# Substitutions in a nanobody against a Paracoccus DUF3253 domain-containing protein

Target, the DUF3253 domain-containing protein from Paracoccus: MPALLEDPARCRHAQPSRHLRALRRGPGVNDDDLRGAILARVAGLRAGTSLCPSQVARDLAEDWRPLMTPLRRVALEMAGQGRIAVTQKGRPAGPDPRGPIRLGRV

Starting nanobody, numbered sequentially along the chain: QVQLQESGGGLVQPGGSLRLSCIASGRTSSLNIMGWFRQVPGKERTFVSGISLKRDFIYYVNSVKGRFTISRDRAKNTVYLQMNSLKPEDTAVYYCAAIDISTGETYWGQGTQVTVSS

Co-folded model of the target and the binder:
Amino acid sequence: MPALLEDPARCRHAQPSRHLRALRRGPGVNDDDLRGAILARVAGLRAGTSLCPSQVARDLAEDWRPLMTPLRRVALEMAGQGRIAVTQKGRPAGPDPRGPIRLGRV
Amino acid sequence: QVQLQESGGGLVQPGGSLRLSCIASGRTSSLNIMGWFRQVPGKERTFVSGISLKRDFIYYVNSVKGRFTISRDRAKNTVYLQMNSLKPEDTAVYYCAAIDISTGETYWGQGTQVTVSS
């Protein structure tokens, strides 16, 4: 069995408080909302730093996990257009990466 | 192009409130998002909250949810950040930002100091 190491690109986040009423999602989240959220988070980063896509999803909704798949798709599209950087384990991701990704600025 | 003017920072005790304002001028029709970042000396600017100008979709980081409220006045091209229940860790320079999603360009204001101290 290969040693299962914690993936350094994998993100860990505290769960939302169970005491608070979960914020309801507003009208459906579309691709432009996802692009905006990605750009907002990336805009403050220094070159060479990165953040987890789940951090962007949490900015958008209390029930954020369903956003992870479309967010990943949009992030990869934006990376292909040269608008953001997408990395894995500190290296530029390929066009169709498997496993966790990180978002950065170009 | 786009100019951003912030106001409303200051010194406040823990538990207090402040309201930041940001007026956008210039070529504002291409902007998609306005929002707030904050920066502690020696650290990166970190995202706080944003609002989609076309959809009024609102974004918050976890650390400010329930305490900060972003809003806007379309007629005045102004975005507000109401900051309640302020904590010492909210102390930072707060920057207004505006983002053109199609180009990825970000415009920044000059910053306004918020200090939360006893």
């Amino acid at each position: 069995m290969p040693a299962l190491l914690e993936d350094p690109a994998r993100c860990r986040h505290a769960q939302p408080s169970r005491h608070l009423r979960a914020l309801r999602r507003g009208p459906g989240v579309n691709d432009d909302d996802l692009r905006g959220a990605i750009l907002a988070r990336v805009a403050g980063l220094r070159a060479g730093t990165s953040l987890c896509p789940s951090q962007v999803a949490r900015d958008l909704a209390e029930d954020w996990r369903p956003l992870m798949t479309p967010l990943r798709r949009v992030a990869l599209e934006m990376a292909g257009q040269g608008r953001i950087a997408v990395t894995q384990k500190g290296r530029p991701a390929g066009p169709d990466p498997r496993g966790p990704i990180r978002l950065g600025r170009v | 192009q786009v100019q951003l003017q912030e106001s409303g920072g200051g010194l406040v005790q823990p538990g207090g409130s402040l309201r930041l304002s940001c007026i956008a001028s210039g070529r504002t029709s291409s902007l998609n998002i306005m929002g707030w970042f904050r920066q502690v000396p020696g650290k990166e600017r970190t995202f706080v909250s944003g609002i989609s100008l076309k959809r009024d979709f609102i974004y918050y980081v976890n650390s400010v949810k329930g305490r900060f409220t972003i809003s806007r006045d379309r007629a005045k091209n102004t975005v507000y950040l109401q900051m309640n229940s302020l904590k010492p860790e909210d102390t930072a320079v707060y920057y207004c930002a505006a983002i053109d999603i199609s180009t990825g360009e970000t415009y920044w204001g000059q910053g306004t100091q918020v200090t939360v101290s006893s």

All structures and binding outcomes here were predicted by computation, not measured.

## Round 1: R55Y+T106S

With R55Y+T106S, affinity was predicted to fall sharply. In CDR2, R55 had formed a salt bridge with target D33 and a hydrogen bond to the backbone of target G28, while T106 in CDR3 had only grazed target A43. The variant could not be placed reliably. Losing the charge pair was a plausible cause, though neither substitution was tested alone. The starting design remained the template.

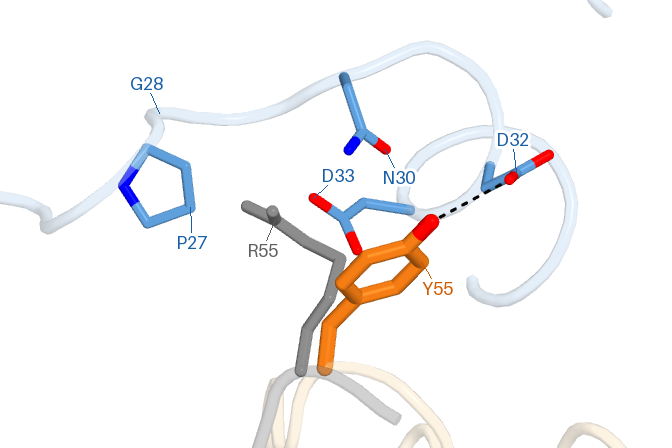
R55Y near target G28, N30 and D33, with the old side chain gray, the new one orange and target residues blue. These views use one predicted model apiece and draw its polar contacts as dashes; some don't hold up in repeat predictions, and the text doesn't count them.

## Round 2: R55M+Y59H

The bottom line on R55M+Y59H was much poorer predicted binding. Y59 in CDR2 had rested against target A37 and L60 and hydrogen-bonded to the backbone of target D33. No dependable binding arrangement emerged, and the pair was dropped. Methionine lacked arginine's charge and histidine lacked tyrosine's reach, so either could have loosened CDR2.

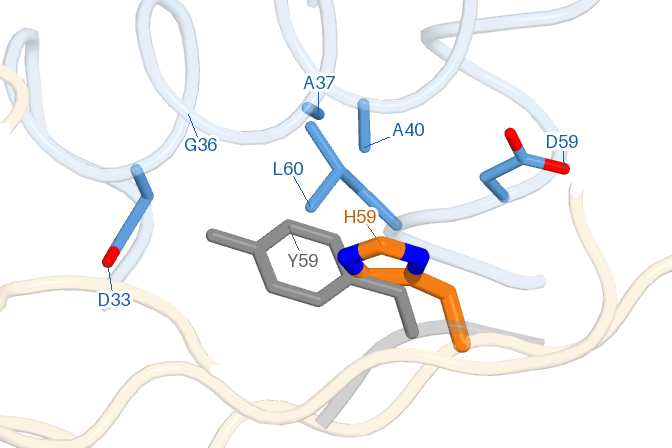
Y59H beside target D33, A37, D59 and L60.

## Round 3: T103S+T106V

The T103S+T106V variant was modelled as a stronger binder than the template. Neither residue at CDR3 position 103 held a steady target contact, but V106 settled against target A43, which threonine had only brushed. Exchanging a hydroxyl for a methyl group probably suited that nonpolar surface, although the gain belonged to the pair. Both entered the template.

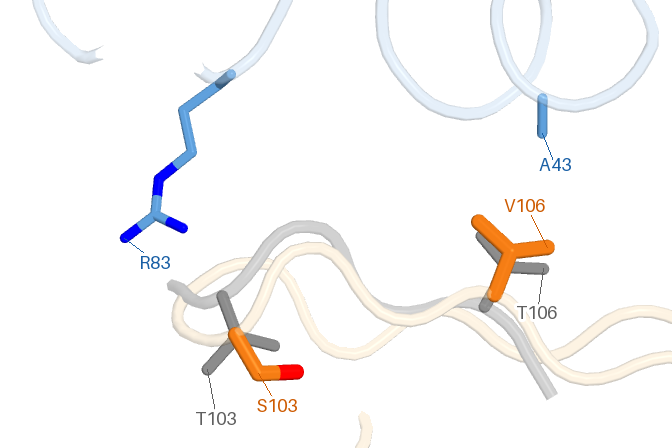
T106V and T103S with target A43 and R83.

## Round 4: I33V+I99V

In the I33V+I99V variant, predicted recognition of the target improved over the template. In CDR1, V33 gave up isoleucine's contact with target G36. In CDR3, V99 kept target L39 but lost A40. These losses did not explain the gain, though shorter side chains may have let the target helix sit more comfortably. Both valines were carried forward.

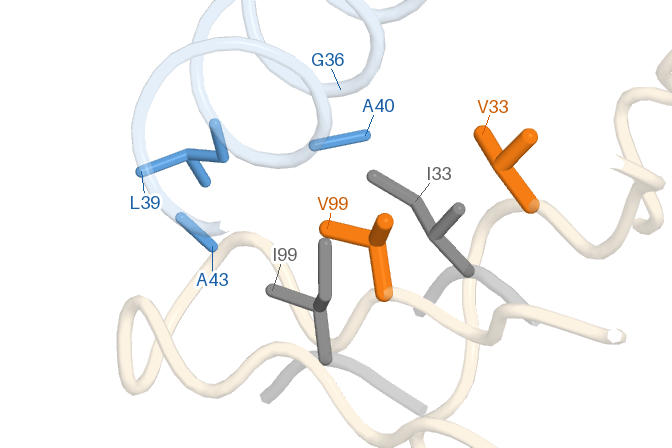
I99V and I33V with target G36, L39 and A40.

## Round 5: S103T+G104L

Computed affinity following S103T+G104L turned out much lower. In place of glancing CDR3 contacts, T103 made a backbone hydrogen bond to target R83, and L104 lay against target L39 and R83. Elsewhere, binder S102 lost its backbone hydrogen bond to target R83, I101 left target G36, and E44 lost a salt bridge with target R46. Accommodating leucine may have displaced the loop. The template was unchanged.

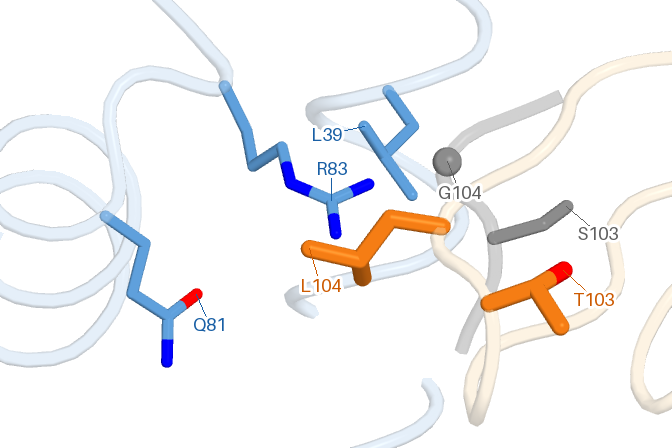
G104L and S103T near target L39, Q81 and R83.

## Round 6: G104L+V106G

With G104L+V106G, affinity was expected to decrease steeply. L104 again reached target R83, but G106 surrendered valine's contacts with target L39, A40 and A43. Binder Y59 also lost its hydrogen bond to target D33, and new packing elsewhere did not compensate. Bulk at 104 and a gap at 106 could both have contributed. Neither substitution was kept.

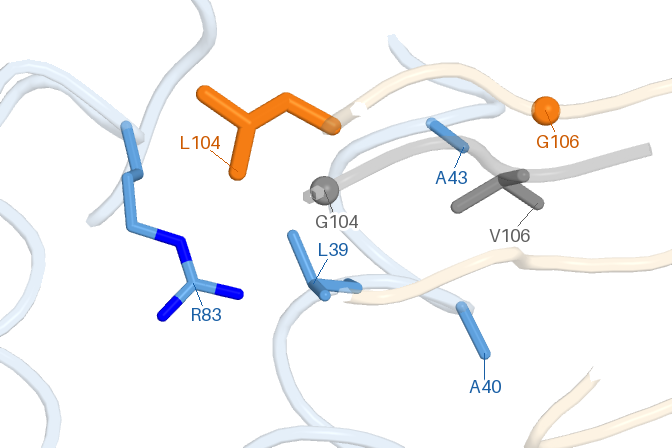
G104L and V106G with target L39, A40, A43 and R83.

## Round 7: S52M+G104A

For S52M+G104A, the bottom line was improved predicted binding. Faint contacts became fuller ones, with M52 in CDR2 against target D33 and A104 against target L39 and R83. Binder Y59 exchanged its contacts with target D33 for packing against A37. Methionine may have filled spare room, and alanine may have fitted where leucine had been too large, but their effects were not separated. Both joined the template.

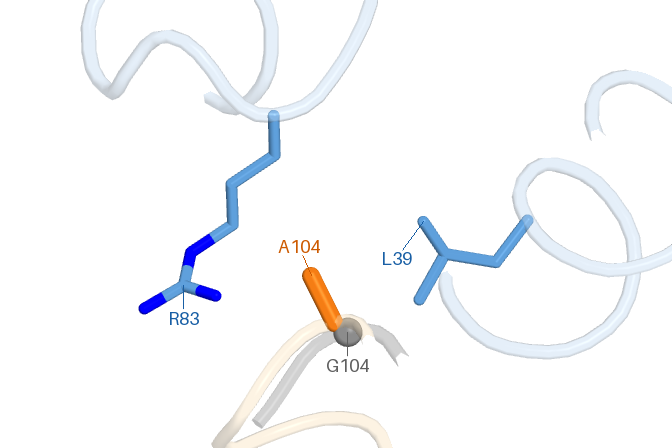
G104A beside target L39 and R83.

## Round 8: Y59S+V99E

The Y59S+V99E variant was predicted to be a far weaker binder than the template. Y59 had covered target A37, D59 and L60, and V99 had met target L39 and A40. The variant had no trustworthy placement and was discarded. Removing an aromatic ring and putting a charge against a hydrophobic patch were both likely penalties.

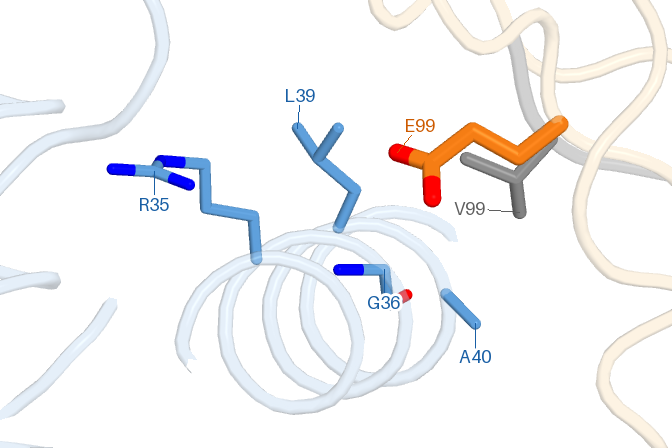
V99E near target L39 and A40, with the variant laid onto the earlier design's pose.

## Round 9: V99S+A104Y

In the V99S+A104Y variant, modelled recognition was much poorer than in the template. S99 only skimmed target G36 and L39, losing valine's hydrophobic fit. Y104 kept alanine's partners, reached target M78 and hydrogen-bonded to target Q81. Yet binder I101 lost target G36 and S102 lost its bond to target R83, as in round 5, again suggesting that bulk at 104 disturbed CDR3. The template stood.

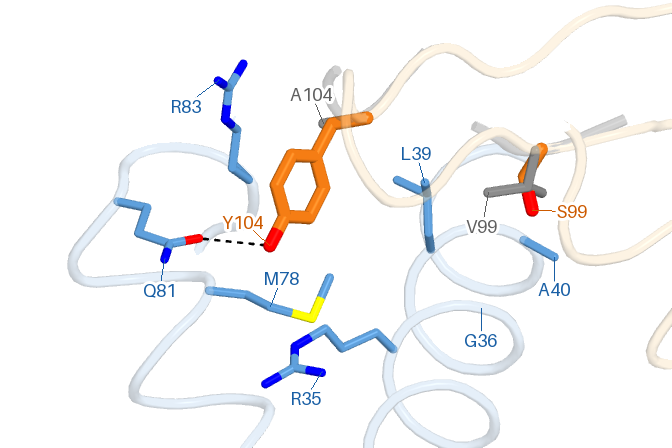
A104Y and V99S with target L39, A40, M78, Q81 and R83.

## Round 10: R55D+I101F

Predicted affinity after R55D+I101F came out far lower. R55 had paired with target D33, and I101 in CDR3 had nestled against target D32, R35 and G36. With no reliable complex to inspect, the reasons were tentative: aspartate could have repelled target D33, and phenylalanine could have crowded the helix. The pair was set aside.

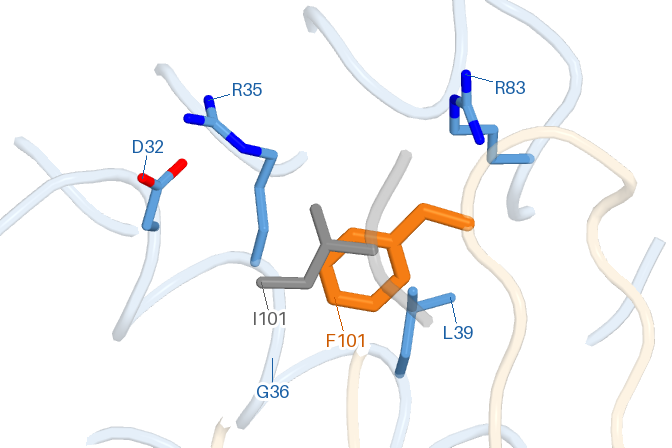
I101F near target D32, R35 and G36.

## Round 11: S103Y+V106M

With S103Y+V106M, affinity was predicted to drop substantially. Y103 found no steady partner, whereas serine had brushed target R83. M106 retained target A43 but traded L39 for A40, and framework E44 lost its contacts with target L45 and T49. The larger side chains may have shifted the binder, but the local contacts gave no clear explanation. Neither was retained.

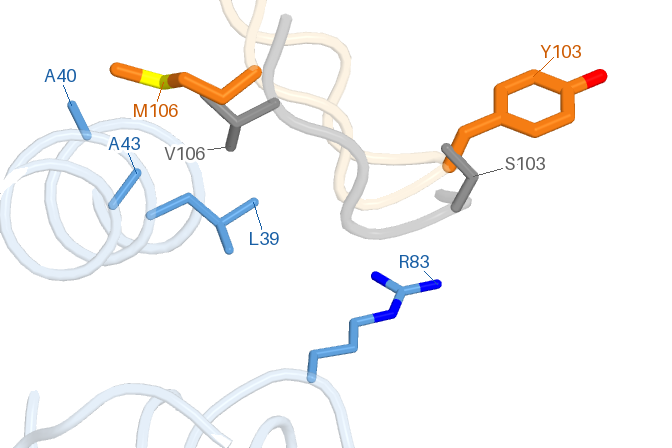
V106M and S103Y with target L39, A40, A43 and R83.

## Round 12: V33I+Y59G

The verdict on V33I+Y59G was much poorer computed binding. I33 touched target G36, as valine did in this template. G59, however, kept only a trace of contact with target D59, where tyrosine had spanned target A37, D59 and L60. The missing ring seemed the likelier cause. The template stayed as it was.

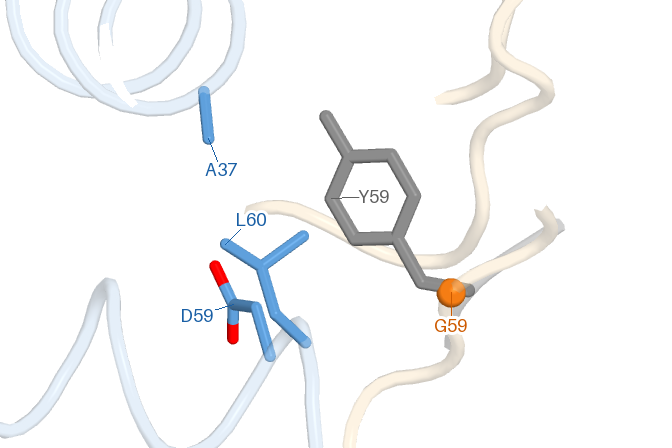
Y59G beside target A37, D59 and L60.

## Round 13: V33L+Y59W

The V33L+Y59W variant was modelled as a weaker binder than the template. L33 still met target G36, and W59 added that residue to tyrosine's partners. However, binder V99 lost target A40 and I101 lost target D32. Keeping an aromatic ring may have limited the damage, while the extra bulk perhaps nudged CDR3 away. Neither substitution was adopted.

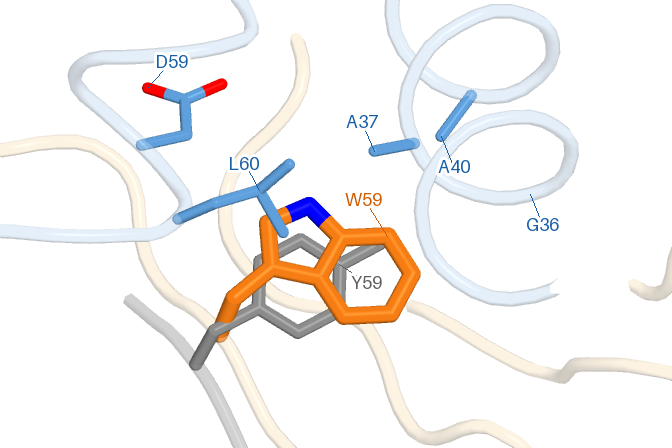
Y59W with target G36, A37, D59 and L60.

## Round 14: M52I+D100N

In the M52I+D100N variant, predicted recognition fell far below that of the template. I52 still contacted target D33, while N100 in CDR3 lost aspartate's marginal contact with target L39. Binder A104 also left target L39, and framework contacts shifted. These modest changes did not readily explain so large a decline, though branching at 52 or charge removal at 100 might have altered the loops. Both were dropped.

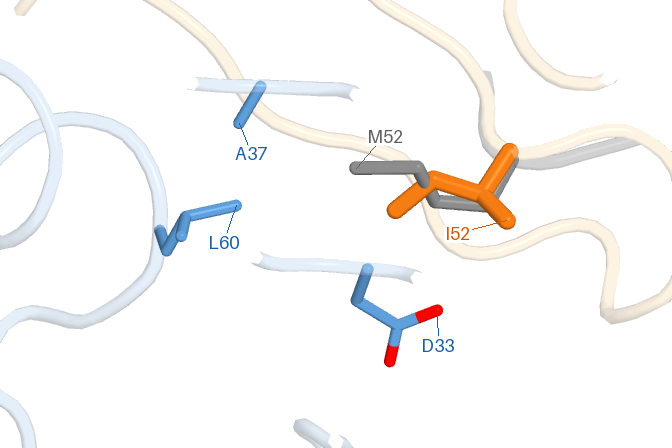
M52I near target D33, A37 and L60.

## Round 15: F57W+Y59L

Computed affinity following F57W+Y59L proved much lower. In CDR2, W57 leaned on target P27 and V29, where phenylalanine had only grazed target V29 and L60. L59 kept target L60 but lost A37 and D59, suggesting that an aliphatic side chain could not replace tyrosine's broad face. The template was retained.

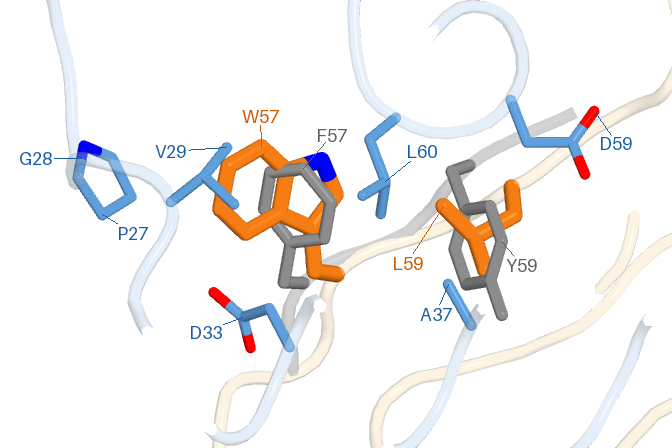
Y59L and F57W with target P27, V29, A37, D59 and L60.

## Round 16: I58P+S103T

With I58P+S103T, affinity was predicted to increase. CDR2 position 58 had no steady target contact before or after, and position 103 still only brushed target R83. In the framework, Y60 gained a backbone-to-backbone hydrogen bond with target D59 and K65 bonded to the backbone of target R58, although E44 lost target L45 and T49. Proline may have steadied the neighbouring backbone, but its effect was not isolated. Both substitutions were kept.

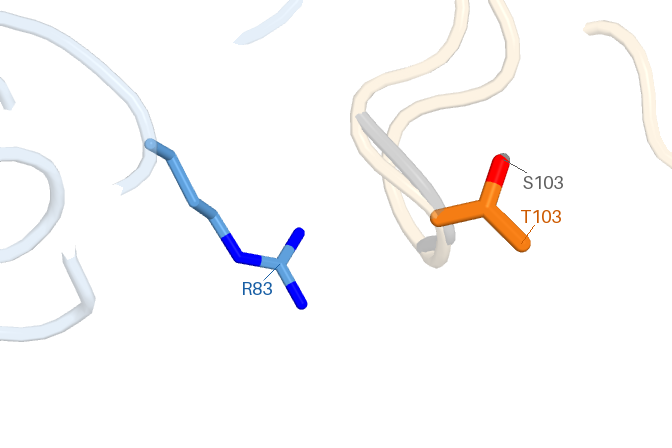
S103T beside target R83.

## The resulting design

The best design came from round 16 and was predicted to bind far better than the start. It carried I33V+S52M+I58P+I99V+G104A+T106V, with position 103 back at threonine.

Final sequence: QVQLQESGGGLVQPGGSLRLSCIASGRTSSLNVMGWFRQVPGKERTFVSGIMLKRDFPYYVNSVKGRFTISRDRAKNTVYLQMNSLKPEDTAVYYCAAVDISTAEVYWGQGTQVTVSS

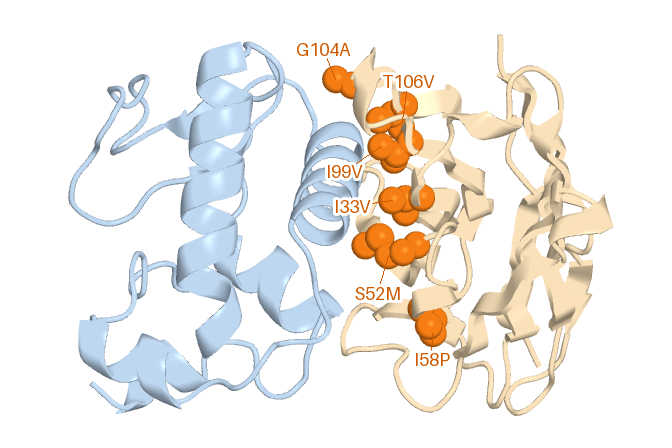
The whole final complex, with the target pale blue, the binder pale orange and side chains that differ from the start as orange spheres.

## What the predictions favored

In CDR2, the predictions favored arginine at 55 opposite target D33, methionine at 52 nearby, tyrosine at 59 across target A37, D59 and L60, and proline at the noncontacting position 58. The framework also carried the interface, through aromatic packing by F37, F47 and W108, a salt bridge from E44 to target R46, and hydrogen bonds from Y60 and K65 to the target backbone.

Along the target helix bearing G36, L39, A40 and A43, they favored compact hydrophobic binder residues: V33, V99, I101, A104 and V106, with the CDR3 backbone bonded to target R83.

Because substitutions came in pairs, the lessons for single positions remained inferences. The predictions disfavored variants that removed the positive charge at 55, replaced tyrosine at 59, made 99 polar or charged, put glycine or methionine at 106, or placed a bulky residue at 104, even when that residue made new contacts.